# A nanobody meets UPF0246 protein CLL_A2361, mutant by mutant

Our target was UPF0246 protein CLL_A2361, from Clostridium botulinum.

Target sequence: MLVVISPAKTLDFNNINETLPMTNPKFLKEAKILVEELKNYDSYSLGKLMKTSDKLSLLNKNRFDIWNESFDNSRQCLIAFKGEVFKGMDVGSFNIEDLFYTNDHLRILSGLYGVLNPFDGVNPYRLEMGTKLSFNNYKNLYDYWKDKLKYKLIEDIKSTGNNTLVNLASYEYFKSIEGIDILDTSINIVTPIFKEYRNGKYKIVTMKAKKARGLMVSFIMKNKINNIEDLKKFDLEGYLYNEDLSNNNNLVFTLEN

Starting nanobody sequence: EVQLVESGGGLVQAGGSLRLSCAASGFTFSSSAFGWYRQAPGKQRVVVAMITKSGLIFVPDSVKGRFTISRDNAKNTVYLQMNSLKPEDTAVYYCAKLGGRYYAEDFHWGQGTQVTVSS

Folding the sequences together gives this model.
Amino acid sequence: MLVVISPAKTLDFNNINETLPMTNPKFLKEAKILVEELKNYDSYSLGKLMKTSDKLSLLNKNRFDIWNESFDNSRQCLIAFKGEVFKGMDVGSFNIEDLFYTNDHLRILSGLYGVLNPFDGVNPYRLEMGTKLSFNNYKNLYDYWKDKLKYKLIEDIKSTGNNTLVNLASYEYFKSIEGIDILDTSINIVTPIFKEYRNGKYKIVTMKAKKARGLMVSFIMKNKINNIEDLKKFDLEGYLYNEDLSNNNNLVFTLEN
Amino acid sequence: EVQLVESGGGLVQAGGSLRLSCAASGFTFSSSAFGWYRQAPGKQRVVVAMITKSGLIFVPDSVKGRFTISRDNAKNTVYLQMNSLKPEDTAVYYCAKLGGRYYAEDFHWGQGTQVTVSS
Repeated sequence: MLVVISPAKTLDFNNINETLPMTNPKFLKEAKILVEELKNYDSYSLGKLMKTSDKLSLLNKNRFDIWNESFDNSRQCLIAFKGEVFKGMDVGSFNIEDLFYTNDHLRILSGLYGVLNPFDGVNPYRLEMGTKLSFNNYKNLYDYWKDKLKYKLIEDIKSTGNNTLVNLASYEYFKSIEGIDILDTSINIVTPIFKEYRNGKYKIVTMKAKKARGLMVSFIMKNKINNIEDLKKFDLEGYLYNEDLSNNNNLVFTLEN
Repeated sequence: EVQLVESGGGLVQAGGSLRLSCAASGFTFSSSAFGWYRQAPGKQRVVVAMITKSGLIFVPDSVKGRFTISRDNAKNTVYLQMNSLKPEDTAVYYCAKLGGRYYAEDFHWGQGTQVTVSS
């Protein structure tokens, strides 16, 4: 059973005395092509493309200018990404067995790198999958990546011994792999959904749902979950599986107030 | 007291082989994870192989197919088989008992053994 998540917009490369293995991203050559295209943009043009402030646009320009394929400026993506999903995951609490399980059972989607293994080394970057980057007859990043990500994920899903893909990614990122279960009909996609009771009905609260996605990843990796029935046992922070709101593909977890 | 003693380092010509050994004592060997790390002059210490208590193995791409980690729980010993050695493999090699987490300060380190690969 393989889990997919979105990356974070924020990265942190500071003060990590880490000893984790570092590997090369599968699509490092494809990432380099994108970086070379983005290097043609000045700070102002990057800001327009990515809809970022002048300060963040300048940071991104500098990041692409110093980007390289070596590990000199790299960190394992699992510990480099910051954000509510990664905060909820709390990788700092993982032991070595958990980390190895995570490297085999988690994939992180990325606009620049396509699909990352947790131990893959990344440079600082910002490129969202939904960015409307058009070049060399590609209309956008979904067109650039095509089926490349799906073929890697099919192989990785099957290597887990359970052909289930647990979708904890946003739609912006999951869209890049939509149709994976058409490309290989043995793949079963399940989507955990986190709702909170508010004003007489169950609603998704975005920041809490992002944290809950991270809690679900942590639950899976620490308990070595590899099937849907054990996944339904998730109960962190007051969430419970709700059978009445669920179906075969949407696993709804509810938080009562 | 946790003790890790590396042996088997030395001078070898390019294309040669070495087998490093790490004798461990002062803790429950079979419940621990171990790693081999190396540090070239002026470089940071980096992992070259890891093995978990359950026998899961990681080897980075730079040495994959050339380096093999193994453990012998009966002898409380961790091994690193290094084949097809290159001059860039020249470094001090450290055995480590991994802590509960991946931070280097939670690890126990051996004193290291020098490996020198001549061209």

All the structures and binding outcomes here were computed rather than measured.

## CDR2 and the surface around target Glu97 and Phe100

We began with Phe58Leu+Arg101Tyr, numbering sequentially along each chain. In the starting binder, our first baseline, Phe58 of CDR2 lay against target Pro21, Thr23, Phe100 and Phe119, while Arg101 of CDR3 touched target Gly92 and hydrogen-bonded to its backbone. The mutant showed essentially unchanged predicted binding, so the baseline stayed.

Leu58 kept its neighbors except target Thr23, Tyr101 settled against target Ser93 and Phe94, and binder Asp61 gained a backbone hydrogen bond with target Met22. Either both mutations were tolerated or their effects cancelled.

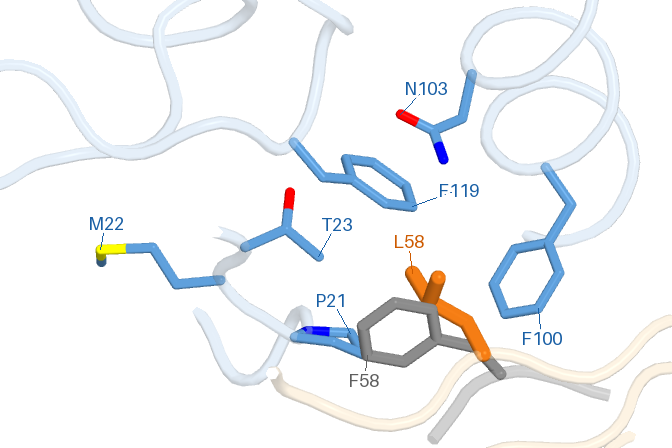
Phe58Leu near target Pro21, Thr23, Phe100 and Phe119, with the old side chain gray, the new one orange and target residues blue. In every panel, a dashed line is a polar contact in that particular model; the description keeps to bonds found in a majority of the models.

Next came Lys53Arg, at a CDR2 lysine that only grazed target Glu97. Its predicted effect was neutral for binding, and it was not kept. Arg53 made a hydrogen bond to that glutamate through its backbone, and binder Trp109 met target Thr19. Exchanging one positive side chain for another probably changed little.

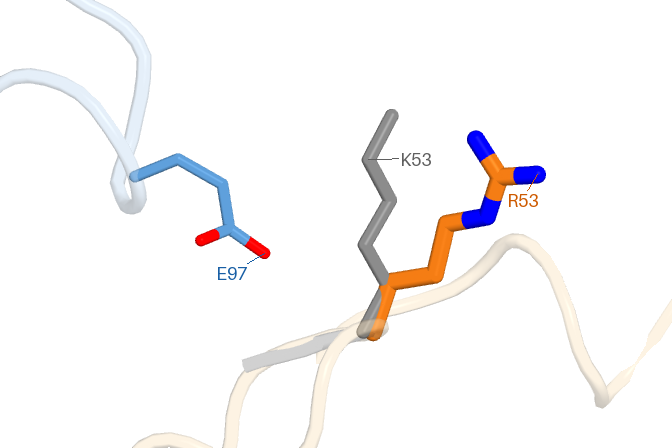
Lys53Arg beside target Glu97.

Ser54Val replaced the neighboring serine, which hydrogen-bonded to target Glu97. In the model, this left the binder about as sticky as the baseline, which stood. Valine hardly reached the glutamate, binder Thr52 lost its own bond to it, and binder Leu56 came off target Phe100. These hydrogen bonds apparently added little, perhaps because water could replace them.

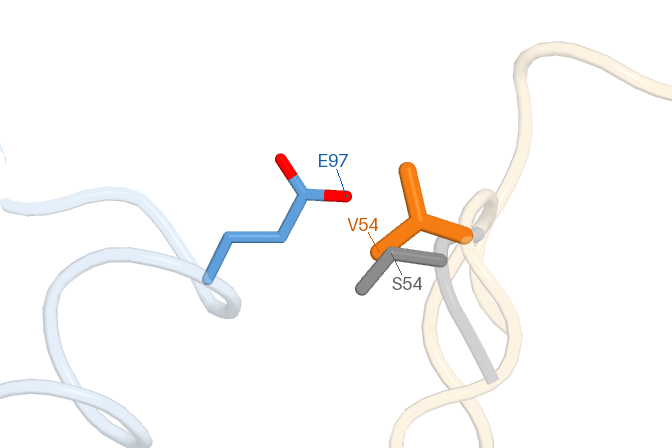
Ser54Val beside target Glu97.

Met50Ser+Tyr103Asp involved two loops. Met50 of CDR2 nestled among target Pro21, Ile96 and Phe100, whereas Tyr103 of CDR3 just brushed target Asn17 and Gly92. Here the pair lowered predicted binding and was dropped. The mutant could not be placed reliably on the target, so we had no new contacts to read, and this result alone could not single out either mutation.

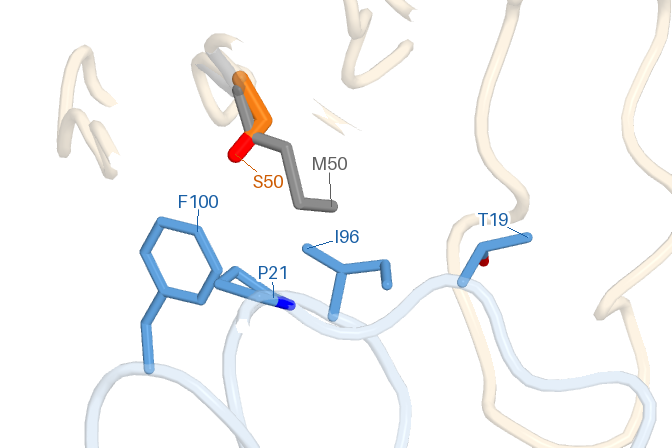
Met50Ser from the double mutant, laid onto the baseline's pose, with target Thr19, Pro21, Ile96 and Phe100.

What about Met50Ser alone, replacing that same methionine among the same neighbors? This mutant showed reduced predicted binding against the baseline and was set aside. Again no dependable pose emerged. Serine was enough to do harm, probably because a short, polar side chain could not cover the hydrophobic patch.

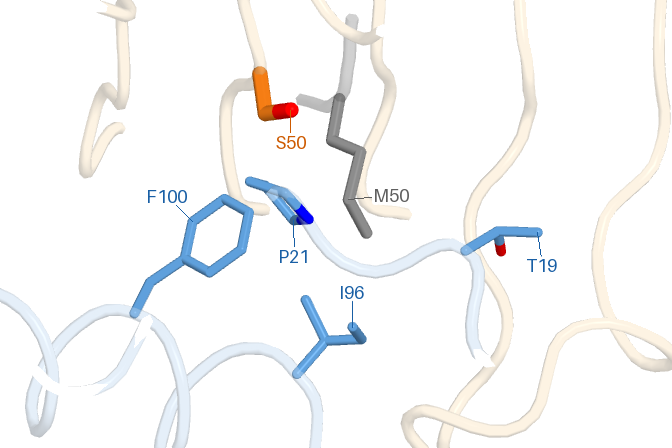
Met50Ser with target Thr19, Pro21, Ile96 and Phe100.

Thr52His changed a CDR2 threonine that rested on target Glu97 and Phe100 and hydrogen-bonded to the glutamate. The computed effect was unfavorable for binding, and threonine stayed. The mutant's placement was uncertain, but since Ser54Val had shed the same hydrogen bond without penalty, the bulk of the histidine ring seemed the likelier problem.

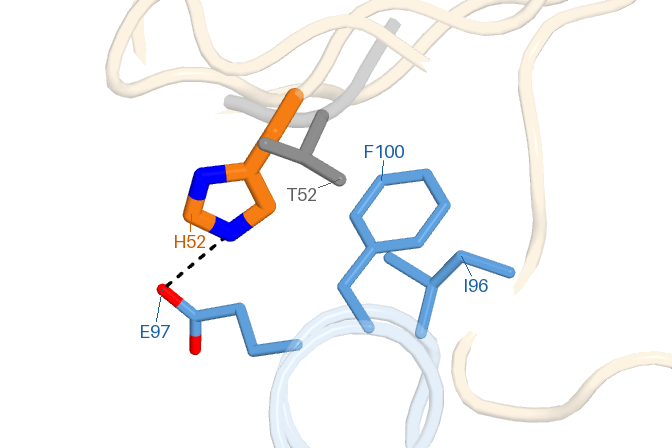
Thr52His with target Ile96, Glu97 and Phe100.

## CDR3 and the target loops around Thr19 and Phe94

Gly100Glu took us into CDR3, where the binder's glycine skimmed target Phe94 and Asn95. In the prediction, this mutation rendered the binder stickier, and the mutant became the baseline.

Glu100 itself scarcely touched target Asn95. Binder Trp109 gained contact with target Thr19, while the backbone of binder Tyr102 lost its hydrogen bond to that threonine. These contacts did not explain the gain.

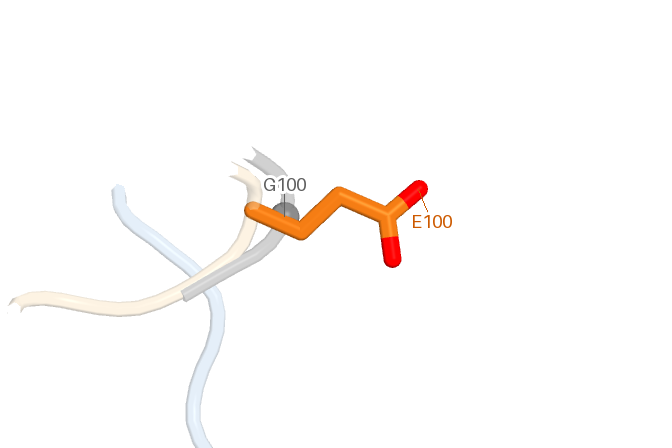
Gly100Glu, with no target residue close enough to be drawn.

On that background came Tyr102Val, at a CDR3 tyrosine that now leaned on target Leu20 and Leu99. Here the mutation raised predicted binding greatly, and it was carried forward.

Val102 sat against target Val91, Phe94 and Leu99, and its backbone hydrogen-bonded to target Asn17 and to the backbone of Phe94. Binder Leu56, Leu98 and Tyr103 picked up target Glu97, Thr19 and Asn15, respectively, while binder Phe58 let go of target Thr23. Why might a smaller residue have helped? Valine is branched close to the backbone and favors an extended chain, so it plausibly let the two main chains pair while still supplying a hydrophobic surface.

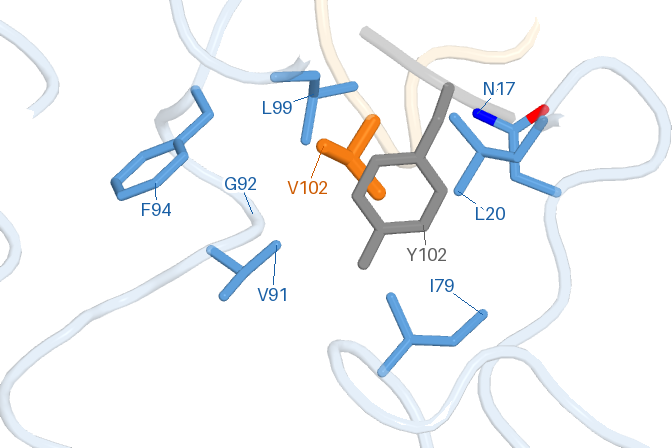
Tyr102Val among target Asn17, Leu20, Val91, Phe94 and Leu99.

Leu98Tyr altered the CDR3 leucine that had just come to rest on target Thr19. The mutant showed sharply reduced predicted binding and was discarded. Tyr98 lay on target Ile96 instead. Binder Ala33, Lys53 and Phe58 gained contacts, but binder Leu56, Val102 and Trp109 parted from target Glu97, Val91 and Thr19, respectively. The large ring may have disturbed the fit of the surrounding loops.

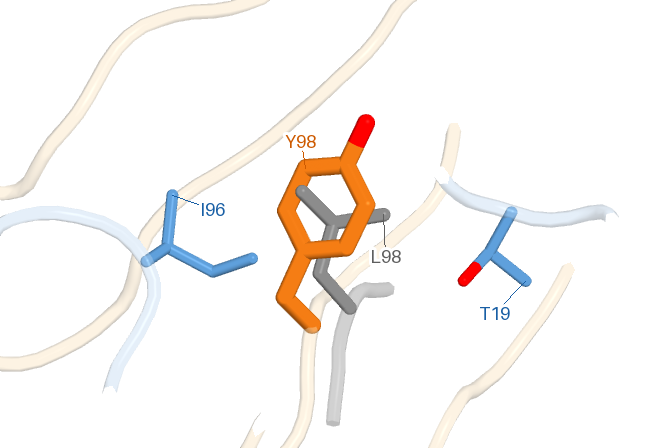
Leu98Tyr with target Thr19 and Ile96.

Phe107Leu changed another CDR3 residue lying against target Thr19. The modelled effect was strongly unfavorable for binding, so phenylalanine remained. Leu107 still reached the threonine, but binder Trp109 no longer did, and new contacts from binder Lys53 and Ser54 to target Glu97 did not compensate. The broad aromatic ring may have supported the local packing, although the contacts only partly accounted for so large a loss.

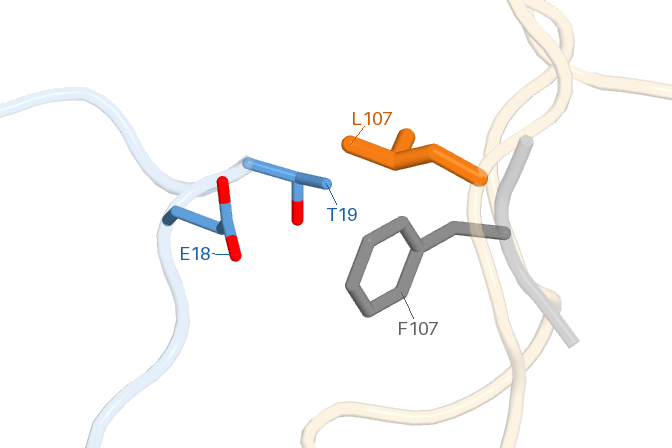
Phe107Leu with target Glu18 and Thr19.

## Both binder loops and the face around target Pro21

Back in CDR2, Met50Arg replaced the methionine, which in this baseline touched target Pro21 and Phe100. In the model, it rendered the binder far less sticky, and it was rejected. No trustworthy pose was available. Arginine had the length that serine lacked, but it would have brought a charge to a nonpolar patch. Together, the two substitutions suggested that this position needed hydrophobic character.

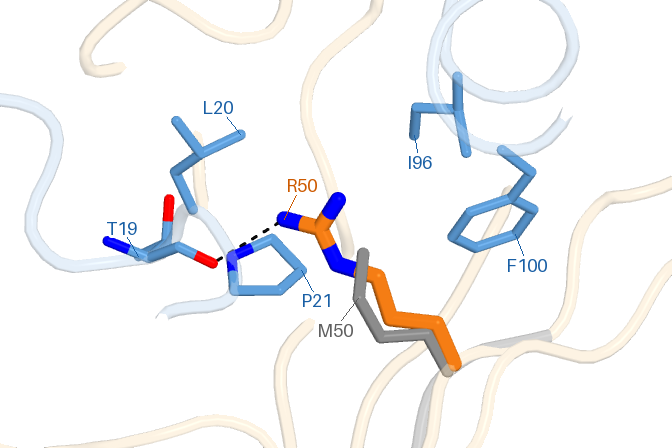
Met50Arg with target Thr19, Leu20, Pro21, Ile96 and Phe100.

Ile57Lys concerned a CDR2 isoleucine with only a glancing contact to target Phe100. Here the mutation kept predicted binding steady, and the baseline was retained. Lys57 was similarly peripheral, although binder Leu56 slipped off that phenylalanine. The charge was probably tolerated because this position lay at the rim of the interface.

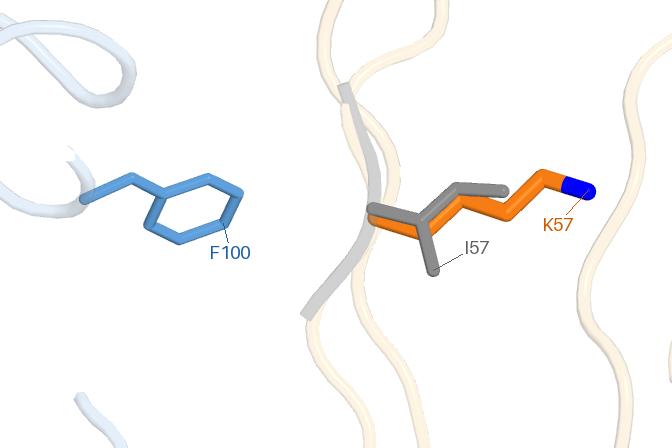
Ile57Lys near target Phe100.

Then came Phe58Asp+Tyr103Leu. Phe58 of CDR2 covered target Pro21, Phe100 and Phe119, and Tyr103 of CDR3 lay against target Asn15, Ile79 and Gly92. The mutant showed improved predicted binding, and both mutations entered the baseline.

The binder shifted on the target. Asp58 still touched target Pro21 and Phe100, while Leu103 found hydrophobic partners in target Leu20 and Val91. In the framework, Val46 met target Glu18, and Val47 paired backbones with that glutamate and touched target Thr19. Meanwhile, binder Thr52 and Ser54 lost their hydrogen bonds to target Glu97, and binder Leu56 moved off it. The smaller side chains may have allowed the framework to draw closer, but neither mutation could be credited alone.

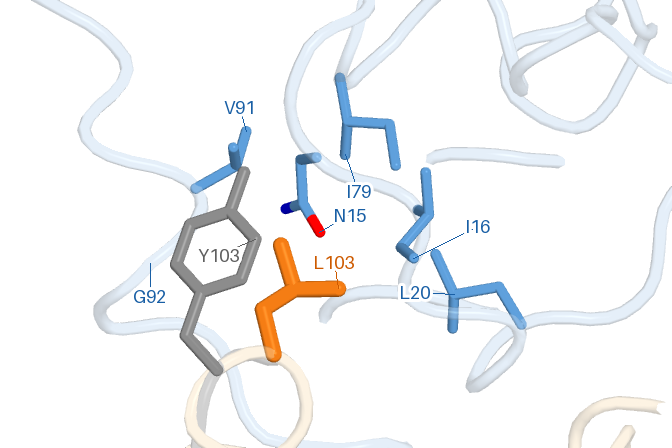
Tyr103Leu among target Asn15, Leu20, Ile79, Val91 and Gly92.

Asp58Pro replaced the newly installed aspartate beside target Pro21 and Phe100. Its predicted effect was unfavorable for binding, and aspartate was kept. Pro58 made only faint contact with target Phe100. Binder Arg45 formed a salt bridge with target Glu18, and binder Thr52 and Ser54 regained their bonds to target Glu97, but the recent contacts of binder Val46 and Val47 vanished. Proline's constrained backbone may have worked against the shifted pose.

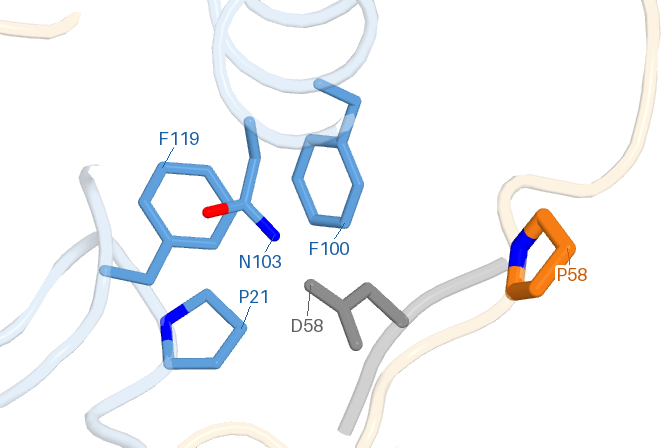
Asp58Pro with target Pro21, Phe100, Asn103 and Phe119.

Lys53Gln+Leu98Ile changed the CDR2 lysine, by now resting on target Glu97, and the CDR3 leucine, by now on target Ile96. In the prediction, the pair rendered the binder less sticky, and neither was kept.

Both new side chains fell almost out of reach of those partners. Binder Thr52 and Ser54 bonded to target Glu97 again, but binder Glu100 lost its hydrogen bonds with target Asn95, and binder Val102 lost its backbone pairing with target Phe94. Loosening CDR3 was a plausible cause, though we could not assign it to either mutation.

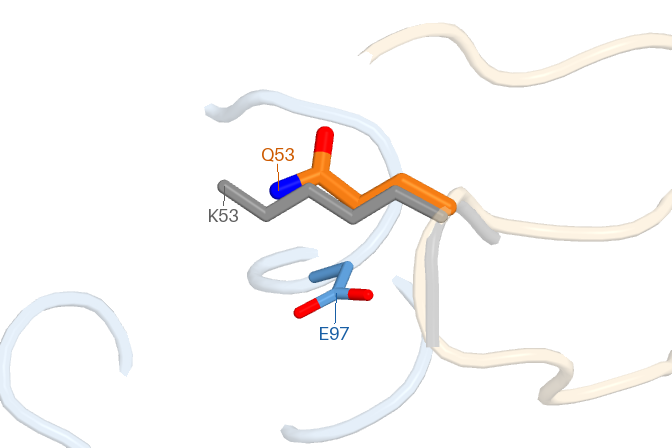
Lys53Gln beside target Glu97.

Asp58Leu returned to the binder's aspartate on target Pro21 and Phe100. Here the mutation lowered predicted binding, and the baseline held. Leu58 kept those neighbors and added target Phe119, while binder Glu105 lost a hydrogen bond to target Thr19. Leucine had seemed acceptable in the first double mutant, so the preference at this position may have depended on the pose and the accompanying residues.

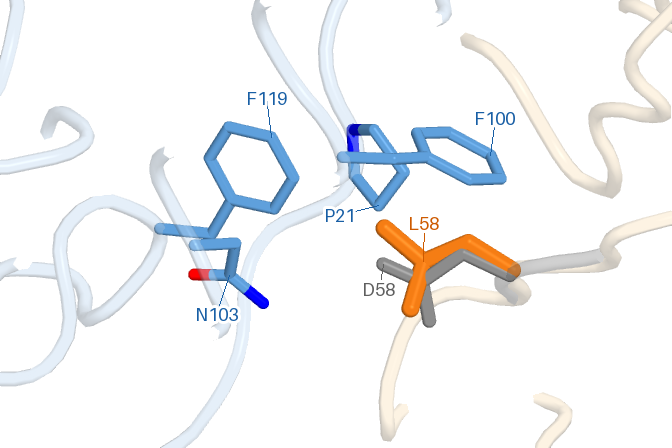
Asp58Leu with target Pro21, Phe100, Asn103 and Phe119.

## The interface as a whole

The best design of the series carried Phe58Asp+Gly100Glu+Tyr102Val+Tyr103Leu. It was predicted to bind far better than the start, and its interface was modelled with confidence.

Final nanobody sequence: EVQLVESGGGLVQAGGSLRLSCAASGFTFSSSAFGWYRQAPGKQRVVVAMITKSGLIDVPDSVKGRFTISRDNAKNTVYLQMNSLKPEDTAVYYCAKLGERVLAEDFHWGQGTQVTVSS

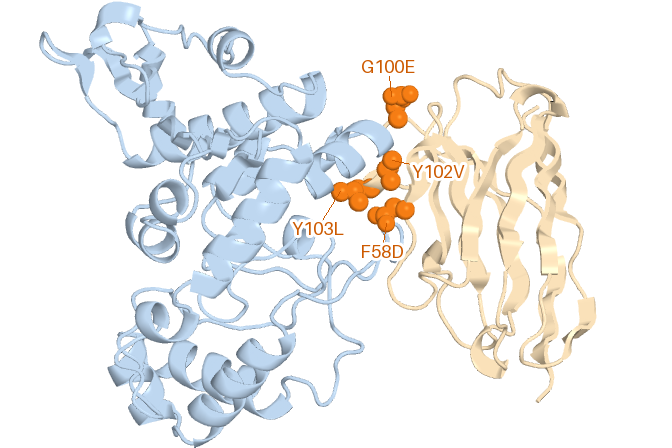
The whole final complex, with the target pale blue, the binder pale orange and the side chains that differ from the start as orange spheres.

So what did this target want from a binder? In CDR3, the predictions favored a compact hydrophobic valine at 102, with its backbone paired to target Phe94, and glutamate at 100, which eventually hydrogen-bonded to target Asn95. They favored leucine at 98 against target Ile96 and an aromatic ring at 107 against target Thr19. In CDR2, they favored hydrophobic Met50 over target Pro21, Ile96 and Phe100, with a small threonine at 52. Binder Asp58 and Leu103 were favored as a pair, in a pose where framework Tyr37, Val47 and Asp61 hydrogen-bonded along the target loop from Glu18 to Asn24.

Binder positions 53, 54 and 57 tolerated the single mutations tried. The predictions argued against serine or arginine at 50, bulky rings at 52, 98 or 102, leucine at 107 and, in the final pose, proline or leucine at 58. They also preferred keeping the backbone pairing with target Glu18 and Phe94 to regaining hydrogen bonds with target Glu97.